A nanobody against an N-acetyltransferase from Haloarculaceae

The starting design was a nanobody with no settled way of sitting on its target, an N-acetyltransferase from the Haloarculaceae, or possibly one domain of it. Every structure and outcome here is a model's prediction, plausible but never checked by experiment.

The target sequence was: MPGPVFCHSERLTYRLVDEGDYEFVRSNWNNPHVWRRMPINEALSRDGIAEWVEADETMHLLVCSDDDPETPLGLVYLFDIAPRSGHAELGYWLVPEAQGQGYATEAVDRCLQFAFGDQRLHKVIARIFAANGPSRRVVERFDFREEGRLREYHYTDGEYRDLLIYGLLSSEWDSA

The starting nanobody was: EVQLVESGGGLVQAGGSLRLSCVASGITISDKVMAWYRQPPGNERDWVATIVRQFTAYADSVKGRFTVSRDNAKNTLYLQMNSLEPEDTATYYCWDDSEKIWGQGTLVTVSS

Predicted starting complex, target first:
Amino acid sequence: MPGPVFCHSERLTYRLVDEGDYEFVRSNWNNPHVWRRMPINEALSRDGIAEWVEADETMHLLVCSDDDPETPLGLVYLFDIAPRSGHAELGYWLVPEAQGQGYATEAVDRCLQFAFGDQRLHKVIARIFAANGPSRRVVERFDFREEGRLREYHYTDGEYRDLLIYGLLSSEWDSA
Amino acid sequence: EVQLVESGGGLVQAGGSLRLSCVASGITISDKVMAWYRQPPGNERDWVATIVRQFTAYADSVKGRFTVSRDNAKNTLYLQMNSLEPEDTATYYCWDDSEKIWGQGTLVTVSS
Repeated sequence: MPGPVFCHSERLTYRLVDEGDYEFVRSNWNNPHVWRRMPINEALSRDGIAEWVEADETMHLLVCSDDDPETPLGLVYLFDIAPRSGHAELGYWLVPEAQGQGYATEAVDRCLQFAFGDQRLHKVIARIFAANGPSRRVVERFDFREEGRLREYHYTDGEYRDLLIYGLLSSEWDSA
Repeated sequence: EVQLVESGGGLVQAGGSLRLSCVASGITISDKVMAWYRQPPGNERDWVATIVRQFTAYADSVKGRFTVSRDNAKNTLYLQMNSLEPEDTATYYCWDDSEKIWGQGTLVTVSS
């Protein structure tokens, strides 16, 4: 069963993750095309997904096309939301067939509108593998600034990888 | 057994306000995903607003005018509708995502 609609952007509908969506999230989270591009510390189990989705300091949105809103294309999410200090971390991924169509940029933009506009956060960060050129280009389009580099921070696919820390202040984002 | 009952609809002049209530029985709505939808006459049901934990979201057509909230002690979901326009005329339904159920609806008519 698809989760309820939470918001829209030009071509995309964003739905809350519901129990009927857990297998989609689990199978893609554990998919090499996703975890090789994200700083994922561990695979998600069924019990882990429910806990992860329901955590108070998170918001997970399924990315769906307006043309086929019942078929999810990926996930965009905020986590470690700290309302008092006003910051959160952004994450996202798309299934392979949804990549290369500008959907990641559109989804990130809508998520930033939620973070800065609706939640009135002060800062959003993103952690991206140094070798992940596509994800770096997406966040750099929004003027995220590289604020740090954690050398050999994650072990994935047989090698240690550097992790970049990007940050964006609300005053630096104004797509109006 | 599990029921959602909307109330608070009626006739109101453009620019006016209404507050809709959705009282739940047989289920506790605290921290549940709840939503408001509306069905204009002769049209399909359109999404209006969603509440999940402390987060809320709104359709573009109502953003800034409508506010969704809930009172956990009364097990009641609310929709505050301000600056009403004739285009807001519809039957309003609440939705509980955990049980996948609709309320019976309450009619709102906005006259010019």

We number residues sequentially along each chain, without an antibody numbering scheme. Each variant was built on the best design so far, the current lead, and compared with it.

We begin in the binder's CDR2 with Val52Tyr. Without a reliable pose, the valine had no contacts to speak of. With this substitution, predicted binding got far better, and the variant became the current lead. The nanobody now had a defined position, with Tyr52 lying against the target's Phe6 and Leu16. A large aromatic ring probably covered this hydrophobic patch in a way the short valine could not.

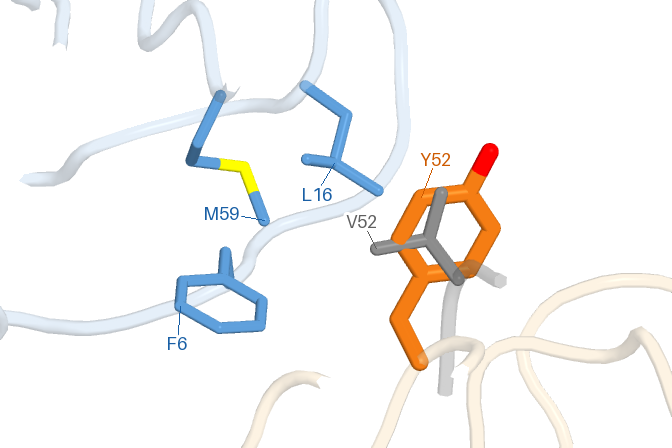
Val52Tyr beside target Phe6, Leu16 and Met59, with the old side chain in gray, the new one in orange and the target's residues in blue. Throughout, dashed lines are the polar contacts of just the one model drawn; the text follows the consensus of the predictions, so the two can differ.

Next came Tyr58Phe, also in CDR2, where the tyrosine only grazed Arg110 and Asp118 on a target helix. For this binder, the substitution was predicted to be roughly neutral, and Tyr58 stayed. Phenylalanine brushed the same residues just as lightly, which suggests that the hydroxyl contributed little.

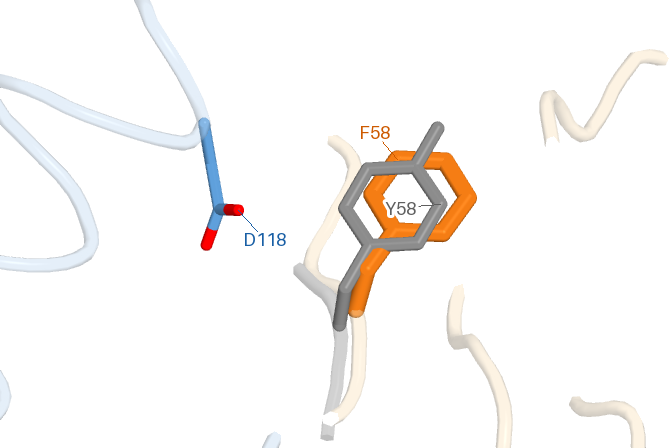
Tyr58Phe, shown with target Asp118.

Thr50Asn changed a CDR2 residue that both hydrogen-bonded to the backbone of the target's Phe6 and rested against that residue. In this model, it left the binder far worse at binding, and it was dropped. Asparagine kept both interactions, but elsewhere the binder's Trp47 lost touch with target His8, and its Phe55 with target Phe6. Perhaps the compact, branched threonine let the surrounding surface seat properly, although the local contacts alone did not explain the drop.

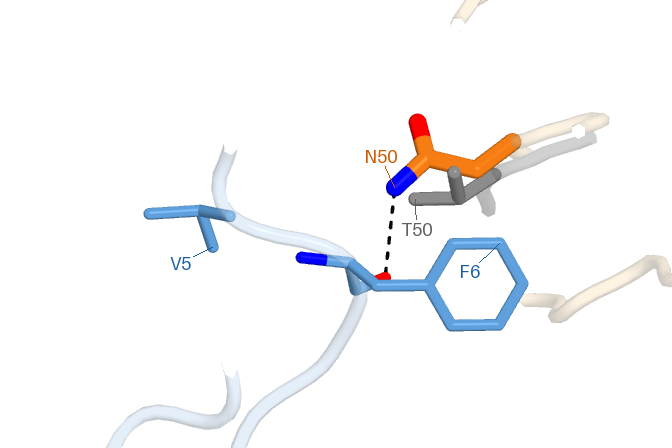
Thr50Asn, shown with target Val5 and Phe6.

Gln54Lys replaced a CDR2 glutamine that made only glancing contact with the target's Gln119. With lysine in place, the binder was expected to bind about the same, so the current lead stood. Lys54 did form a salt bridge with target Glu57. An exposed ion pair often gains little more than it costs in lost hydration, and that may have happened here.

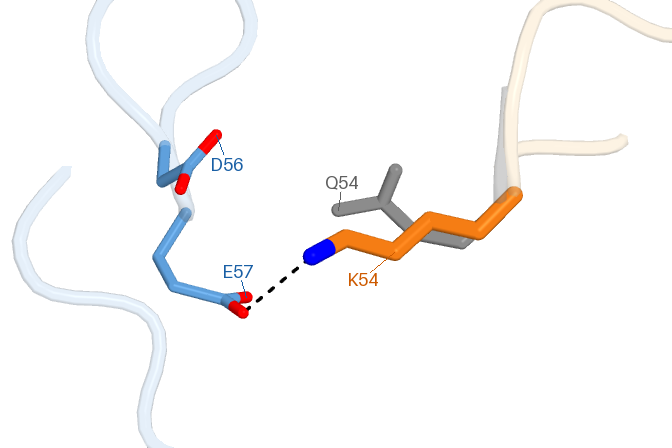
Gln54Lys, shown with target Asp56 and Glu57.

The next variant paired Phe55Tyr with Thr56Ser in CDR2. Phe55 had nestled among the target's Phe6, Thr58, Met59, Ile81 and Phe114, while Thr56 made a backbone hydrogen bond to Gln119. Predicted binding got better, and both substitutions entered the current lead. Tyr55 kept Met59, Ile81 and Phe114, gave up Phe6 and Thr58, and reached Gln119, while Ser56 preserved the backbone bond. A ring with a polar tip might suit a hydrophobic pocket bordered by glutamine, but this variant could not tell us which change mattered.

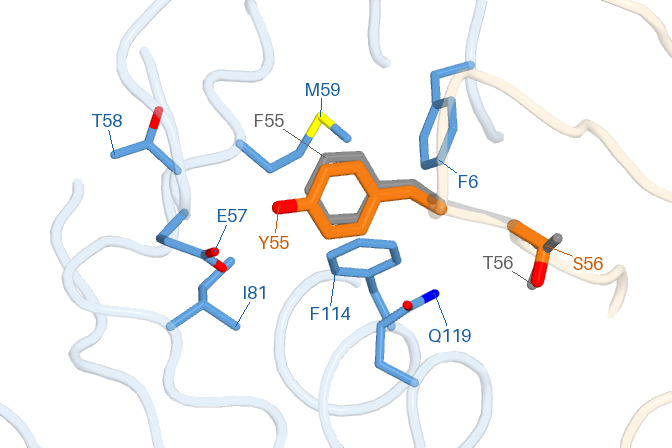
Phe55Tyr and Thr56Ser, shown with target Phe6, Glu57, Thr58, Met59, Ile81, Phe114 and Gln119.

Ala57Phe enlarged a CDR2 residue whose methyl group sat against the target's Phe6. For this binder, the change was predicted to hinder binding severely, and alanine was kept. The model could no longer place the nanobody reliably. Most likely the alanine occupied a tight space with no room for a ring.

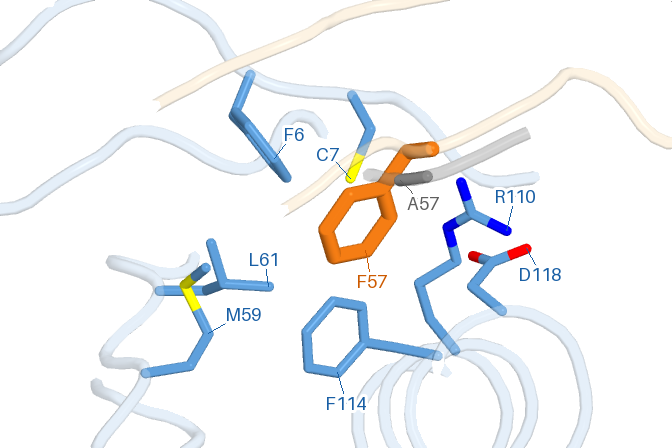
Ala57Phe, shown with target Phe6, Cys7, Met59, Leu61, Arg110, Phe114 and Asp118.

Then came Val33Ser in CDR1 together with Ala57His in CDR2. The valine had leaned on the target's Pro4, and the alanine on Phe6. In this model, the pair left the binder far worse at binding, and neither was carried forward. No dependable pose emerged. Histidine may have crowded position 57, as phenylalanine seemed to, but serine also removed a hydrophobic surface beside Pro4, so we cannot divide the blame.

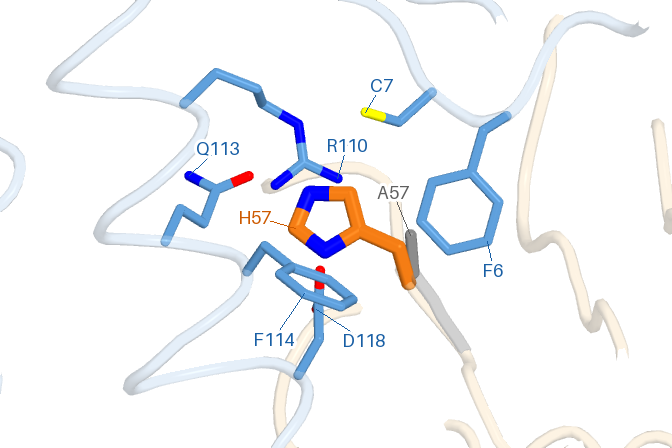
Ala57His, with the variant laid onto the earlier design's pose, shown with target Phe6, Cys7, Arg110, Gln113, Phe114 and Asp118.

Tyr55Thr exchanged the binder's ring that lay among target Met59, Ile81, Phe114 and Gln119. With threonine there, the binder was expected to bind far worse, and Tyr55 stayed. The complex lost its defined arrangement. Threonine offers a hydroxyl too, but it was presumably much too short to fill the pocket.

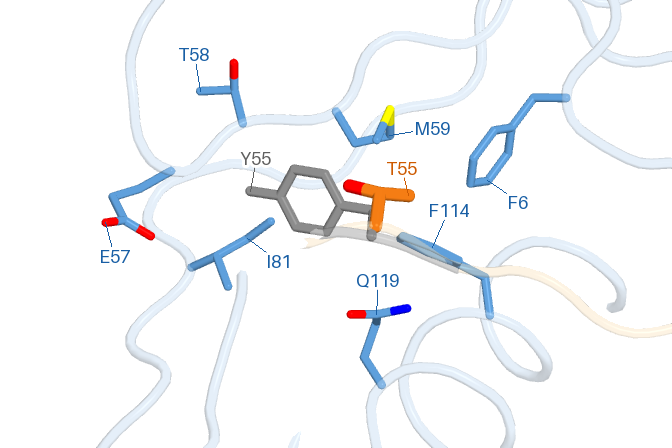
Tyr55Thr, with the variant laid onto the earlier design's pose, shown with target Phe6, Glu57, Thr58, Met59, Ile81, Phe114 and Gln119.

Over in CDR3, Asp97Ser replaced an aspartate that rested on the target's Pro4. Here predicted binding got better, and the variant became the current lead. Ser97 formed a hydrogen bond to the backbone of target Val5. A small, neutral hydroxyl could probably approach that backbone closely, without the cost of holding a charge against a nonpolar proline.

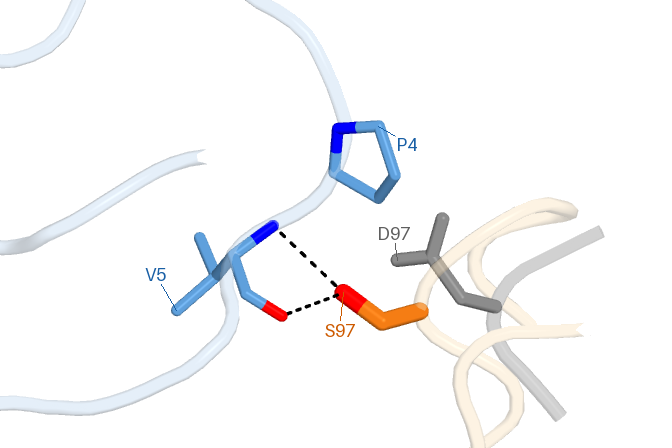
Asp97Ser, shown with target Pro4 and Val5.

Tyr55Phe removed the hydroxyl from the binder's ring next to target Met59, Ile81, Phe114 and Gln119. For this binder, it was predicted to make little difference, and tyrosine remained. Phenylalanine retained all those neighbours and added Thr58. The ring therefore seemed to be the important part, and the earlier gain could not simply be credited to the tyrosine's hydroxyl.

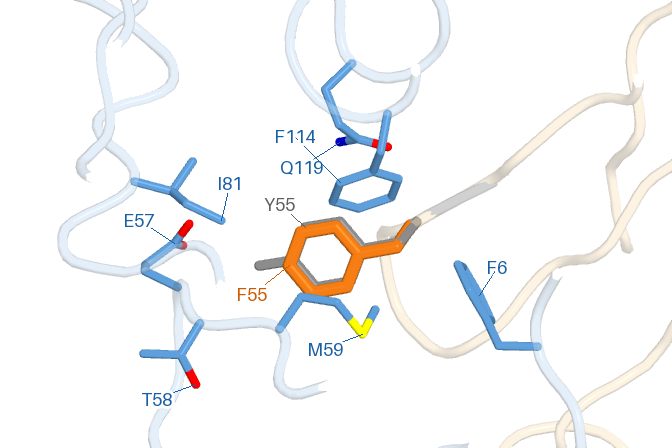
Tyr55Phe, shown with target Phe6, Glu57, Thr58, Met59, Ile81, Phe114 and Gln119.

Another variant combined Tyr55Ser with Ser98Tyr. Tyr55 had occupied the target pocket around Met59, Ile81 and Phe114, whereas Ser98 in CDR3 only skimmed Pro4. In this model, the combination left the binder far worse at binding, and it was discarded. There was no trustworthy pose to inspect. Emptying the pocket could have been enough, given the threonine result, though the added bulk at 98 may also have contributed.

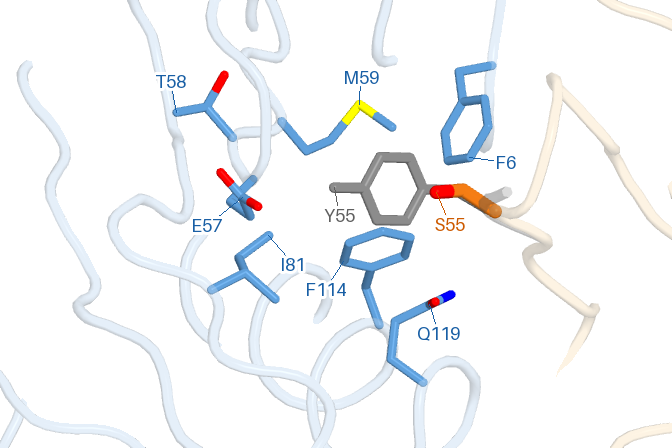
Tyr55Ser, with the variant laid onto the earlier design's pose, shown with target Phe6, Glu57, Thr58, Met59, Ile81, Phe114 and Gln119.

Thr50Lys returned to the binder threonine that lay against the target's Phe6 and bonded to its backbone. With lysine in place, binding was expected to be far worse, so Thr50 was retained. The nanobody no longer docked convincingly. A long, charged side chain probably fitted poorly against this strand, and together with the asparagine result, that pointed to a need for threonine's particular shape.

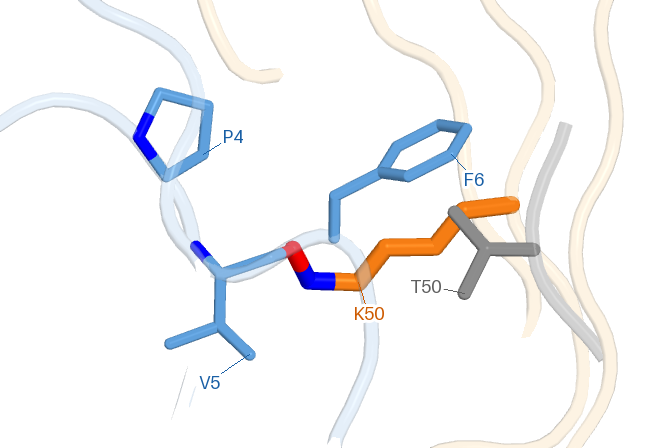
Thr50Lys, shown with target Pro4, Val5 and Phe6.

Val33Leu lengthened the CDR1 side chain that touched the target's Pro4. Predicted binding stayed about where it was, and valine was kept. Leucine reached target Phe6 and Leu16 as well as Pro4, while the binder's Tyr52 picked up Met59 and its Ser97 picked up Pro4. However, hydrogen bonds disappeared between binder Tyr37 and target His8, between the binder's Tyr58 backbone and target Asp118, and between binder Ser97 and the target's Val5 backbone. The extra packing apparently just offset those losses.

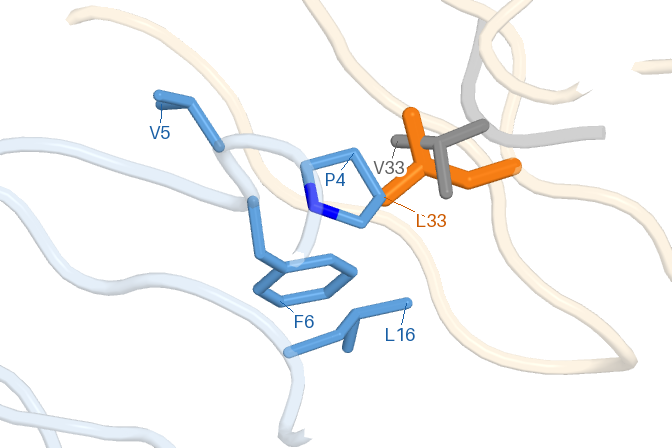
Val33Leu, shown with target Pro4, Val5, Phe6 and Leu16.

Ser97Ile replaced the CDR3 serine that bonded to the backbone of target Val5. For this binder, it was predicted to hinder binding greatly, and serine stayed. Isoleucine, which has no hydroxyl, settled against Pro4 instead, and the bonds from binder Tyr37 to target His8 and from binder Tyr58 to target Asp118 were lost too. Its bulk may have nudged the interface out of alignment, this time without enough new packing to compensate.

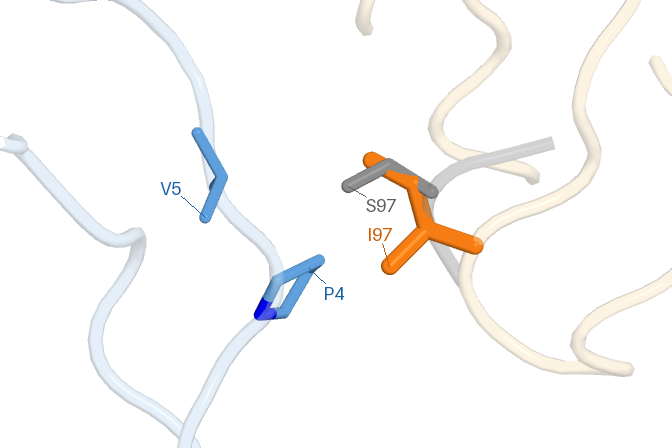
Ser97Ile, shown with target Pro4 and Val5.

Ser97Asn and Ser98Asn were then made together, changing both the serine bonded to target Val5 and its neighbour at the edge of Pro4. In this model, they left the binder far worse at binding, and both were dropped. Asn97 lay on Pro4 without the Val5 bond, and Asn98 made only slight contact with Pro4. The binder's Tyr37, Ser56 and Tyr58 also lost their hydrogen bonds to target His8, Gln119 and Asp118, respectively. Polarity alone did not seem sufficient in this corner, though either asparagine could have been responsible.

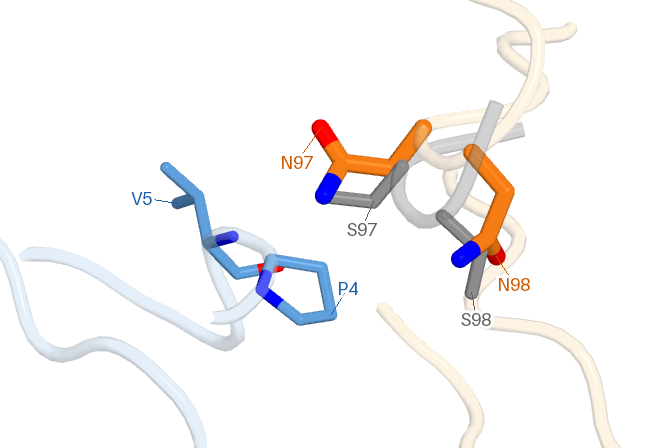
Ser97Asn and Ser98Asn, shown with target Pro4 and Val5.

Ser98Leu changed only the CDR3 serine that skimmed the target's Pro4. With leucine there, the binder was expected to bind far worse, and Ser98 remained. Leucine made no lasting contact with the target. Losing so faint a touch did not explain so large an effect, and an altered CDR3 shape is only a guess.

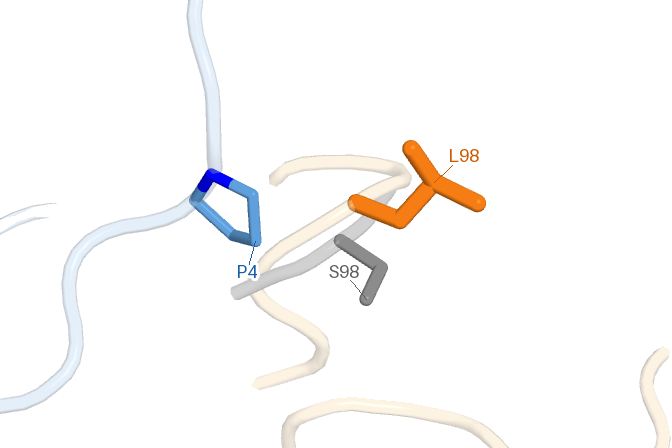
Ser98Leu, shown with target Pro4.

Ser56Thr restored the original residue at the CDR2 position whose backbone bonded to target Gln119. Predicted binding stayed essentially unchanged, and the current lead kept serine. Threonine made the same bond, as we might expect of a main-chain interaction. Each half of the earlier Phe55Tyr and Thr56Ser pair had now been reversed alone with little effect, so that gain could not be assigned to either.

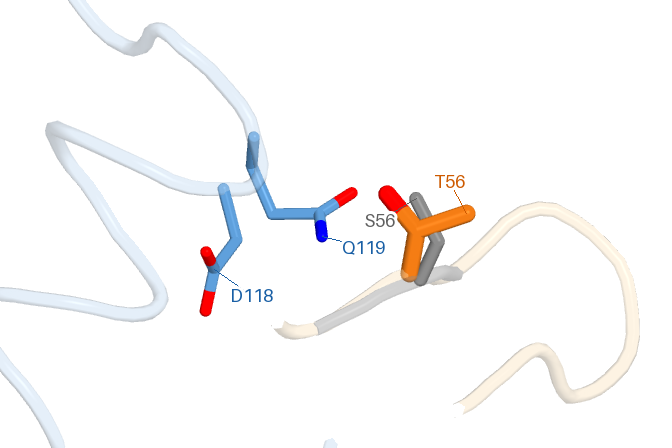
Ser56Thr, shown with target Asp118 and Gln119.

Tyr55Val was combined with Ser97Gly, changing the binder's ring beside target Met59, Ile81 and Phe114 along with the serine bonded to target Val5. For this binder, the pair was predicted to hinder binding severely, and the current lead stood. The model found no convincing placement. Valine was probably too small for the pocket, while glycine removed the hydroxyl and may have loosened CDR3, but their effects could not be separated.

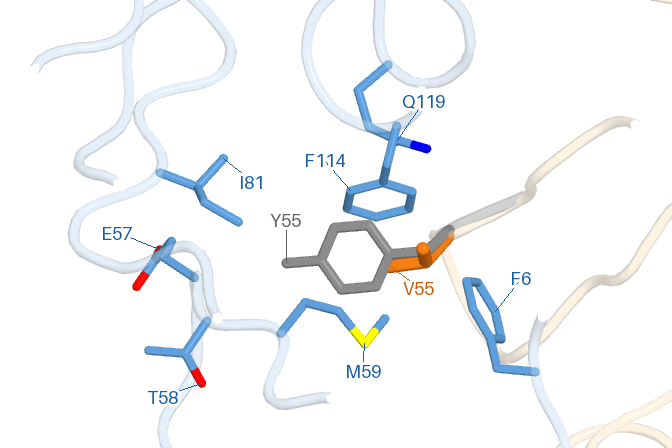
Tyr55Val, with the variant laid onto the earlier design's pose, shown with target Phe6, Glu57, Thr58, Met59, Ile81, Phe114 and Gln119.

The best design overall therefore carried Val52Tyr, Phe55Tyr, Thr56Ser and Asp97Ser. It had a confidently modelled interface and was predicted to bind far better than the starting nanobody.

Its sequence was: EVQLVESGGGLVQAGGSLRLSCVASGITISDKVMAWYRQPPGNERDWVATIYRQYSAYADSVKGRFTVSRDNAKNTLYLQMNSLEPEDTATYYCWDSSEKIWGQGTLVTVSS

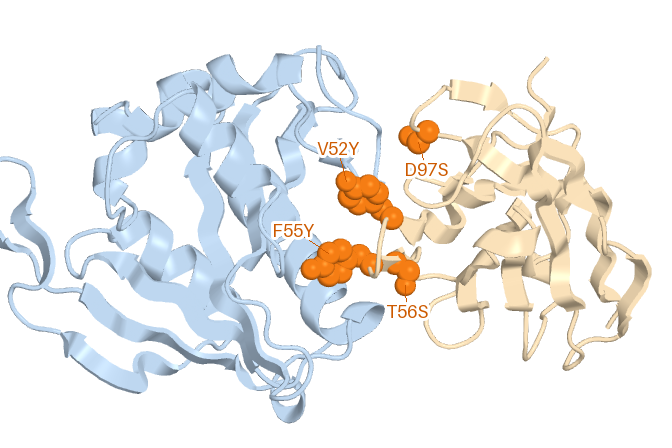
The whole final complex, with the target in pale blue, the binder in pale orange and the side chains that differ from the start as orange spheres.

So what does this target want? The predictions favor a binder that gathers around the target's Phe6, chiefly through CDR2. That means a large ring at binder position 52, here tyrosine, over Phe6 and Leu16, with threonine at 50 bonded to the Phe6 backbone and a small alanine at 57. They also favor an aromatic residue at 55, tyrosine or phenylalanine, in the pocket formed by target Met59, Ile81 and Phe114. Near the target's Pro4 and Val5, they favor serine at binder positions 97 and 98, with valine or leucine at 33.

The binder's framework took part as well, with Tyr37 bonded to target His8 and Trp47 against Cys7 and His8. Its Lys63 rested on target Gly117, close to the like charge of Arg110, but none of these framework positions was varied. Binder positions 56 and 58 bonded through their backbones to the target helix and tolerated conservative swaps, while a salt bridge from 54 brought no predicted gain.

What the predictions advise against is shrinking the binder's ring at 55, putting a ring at 57, replacing Thr50 with a longer polar or charged residue, or adding bulk at 97 or 98.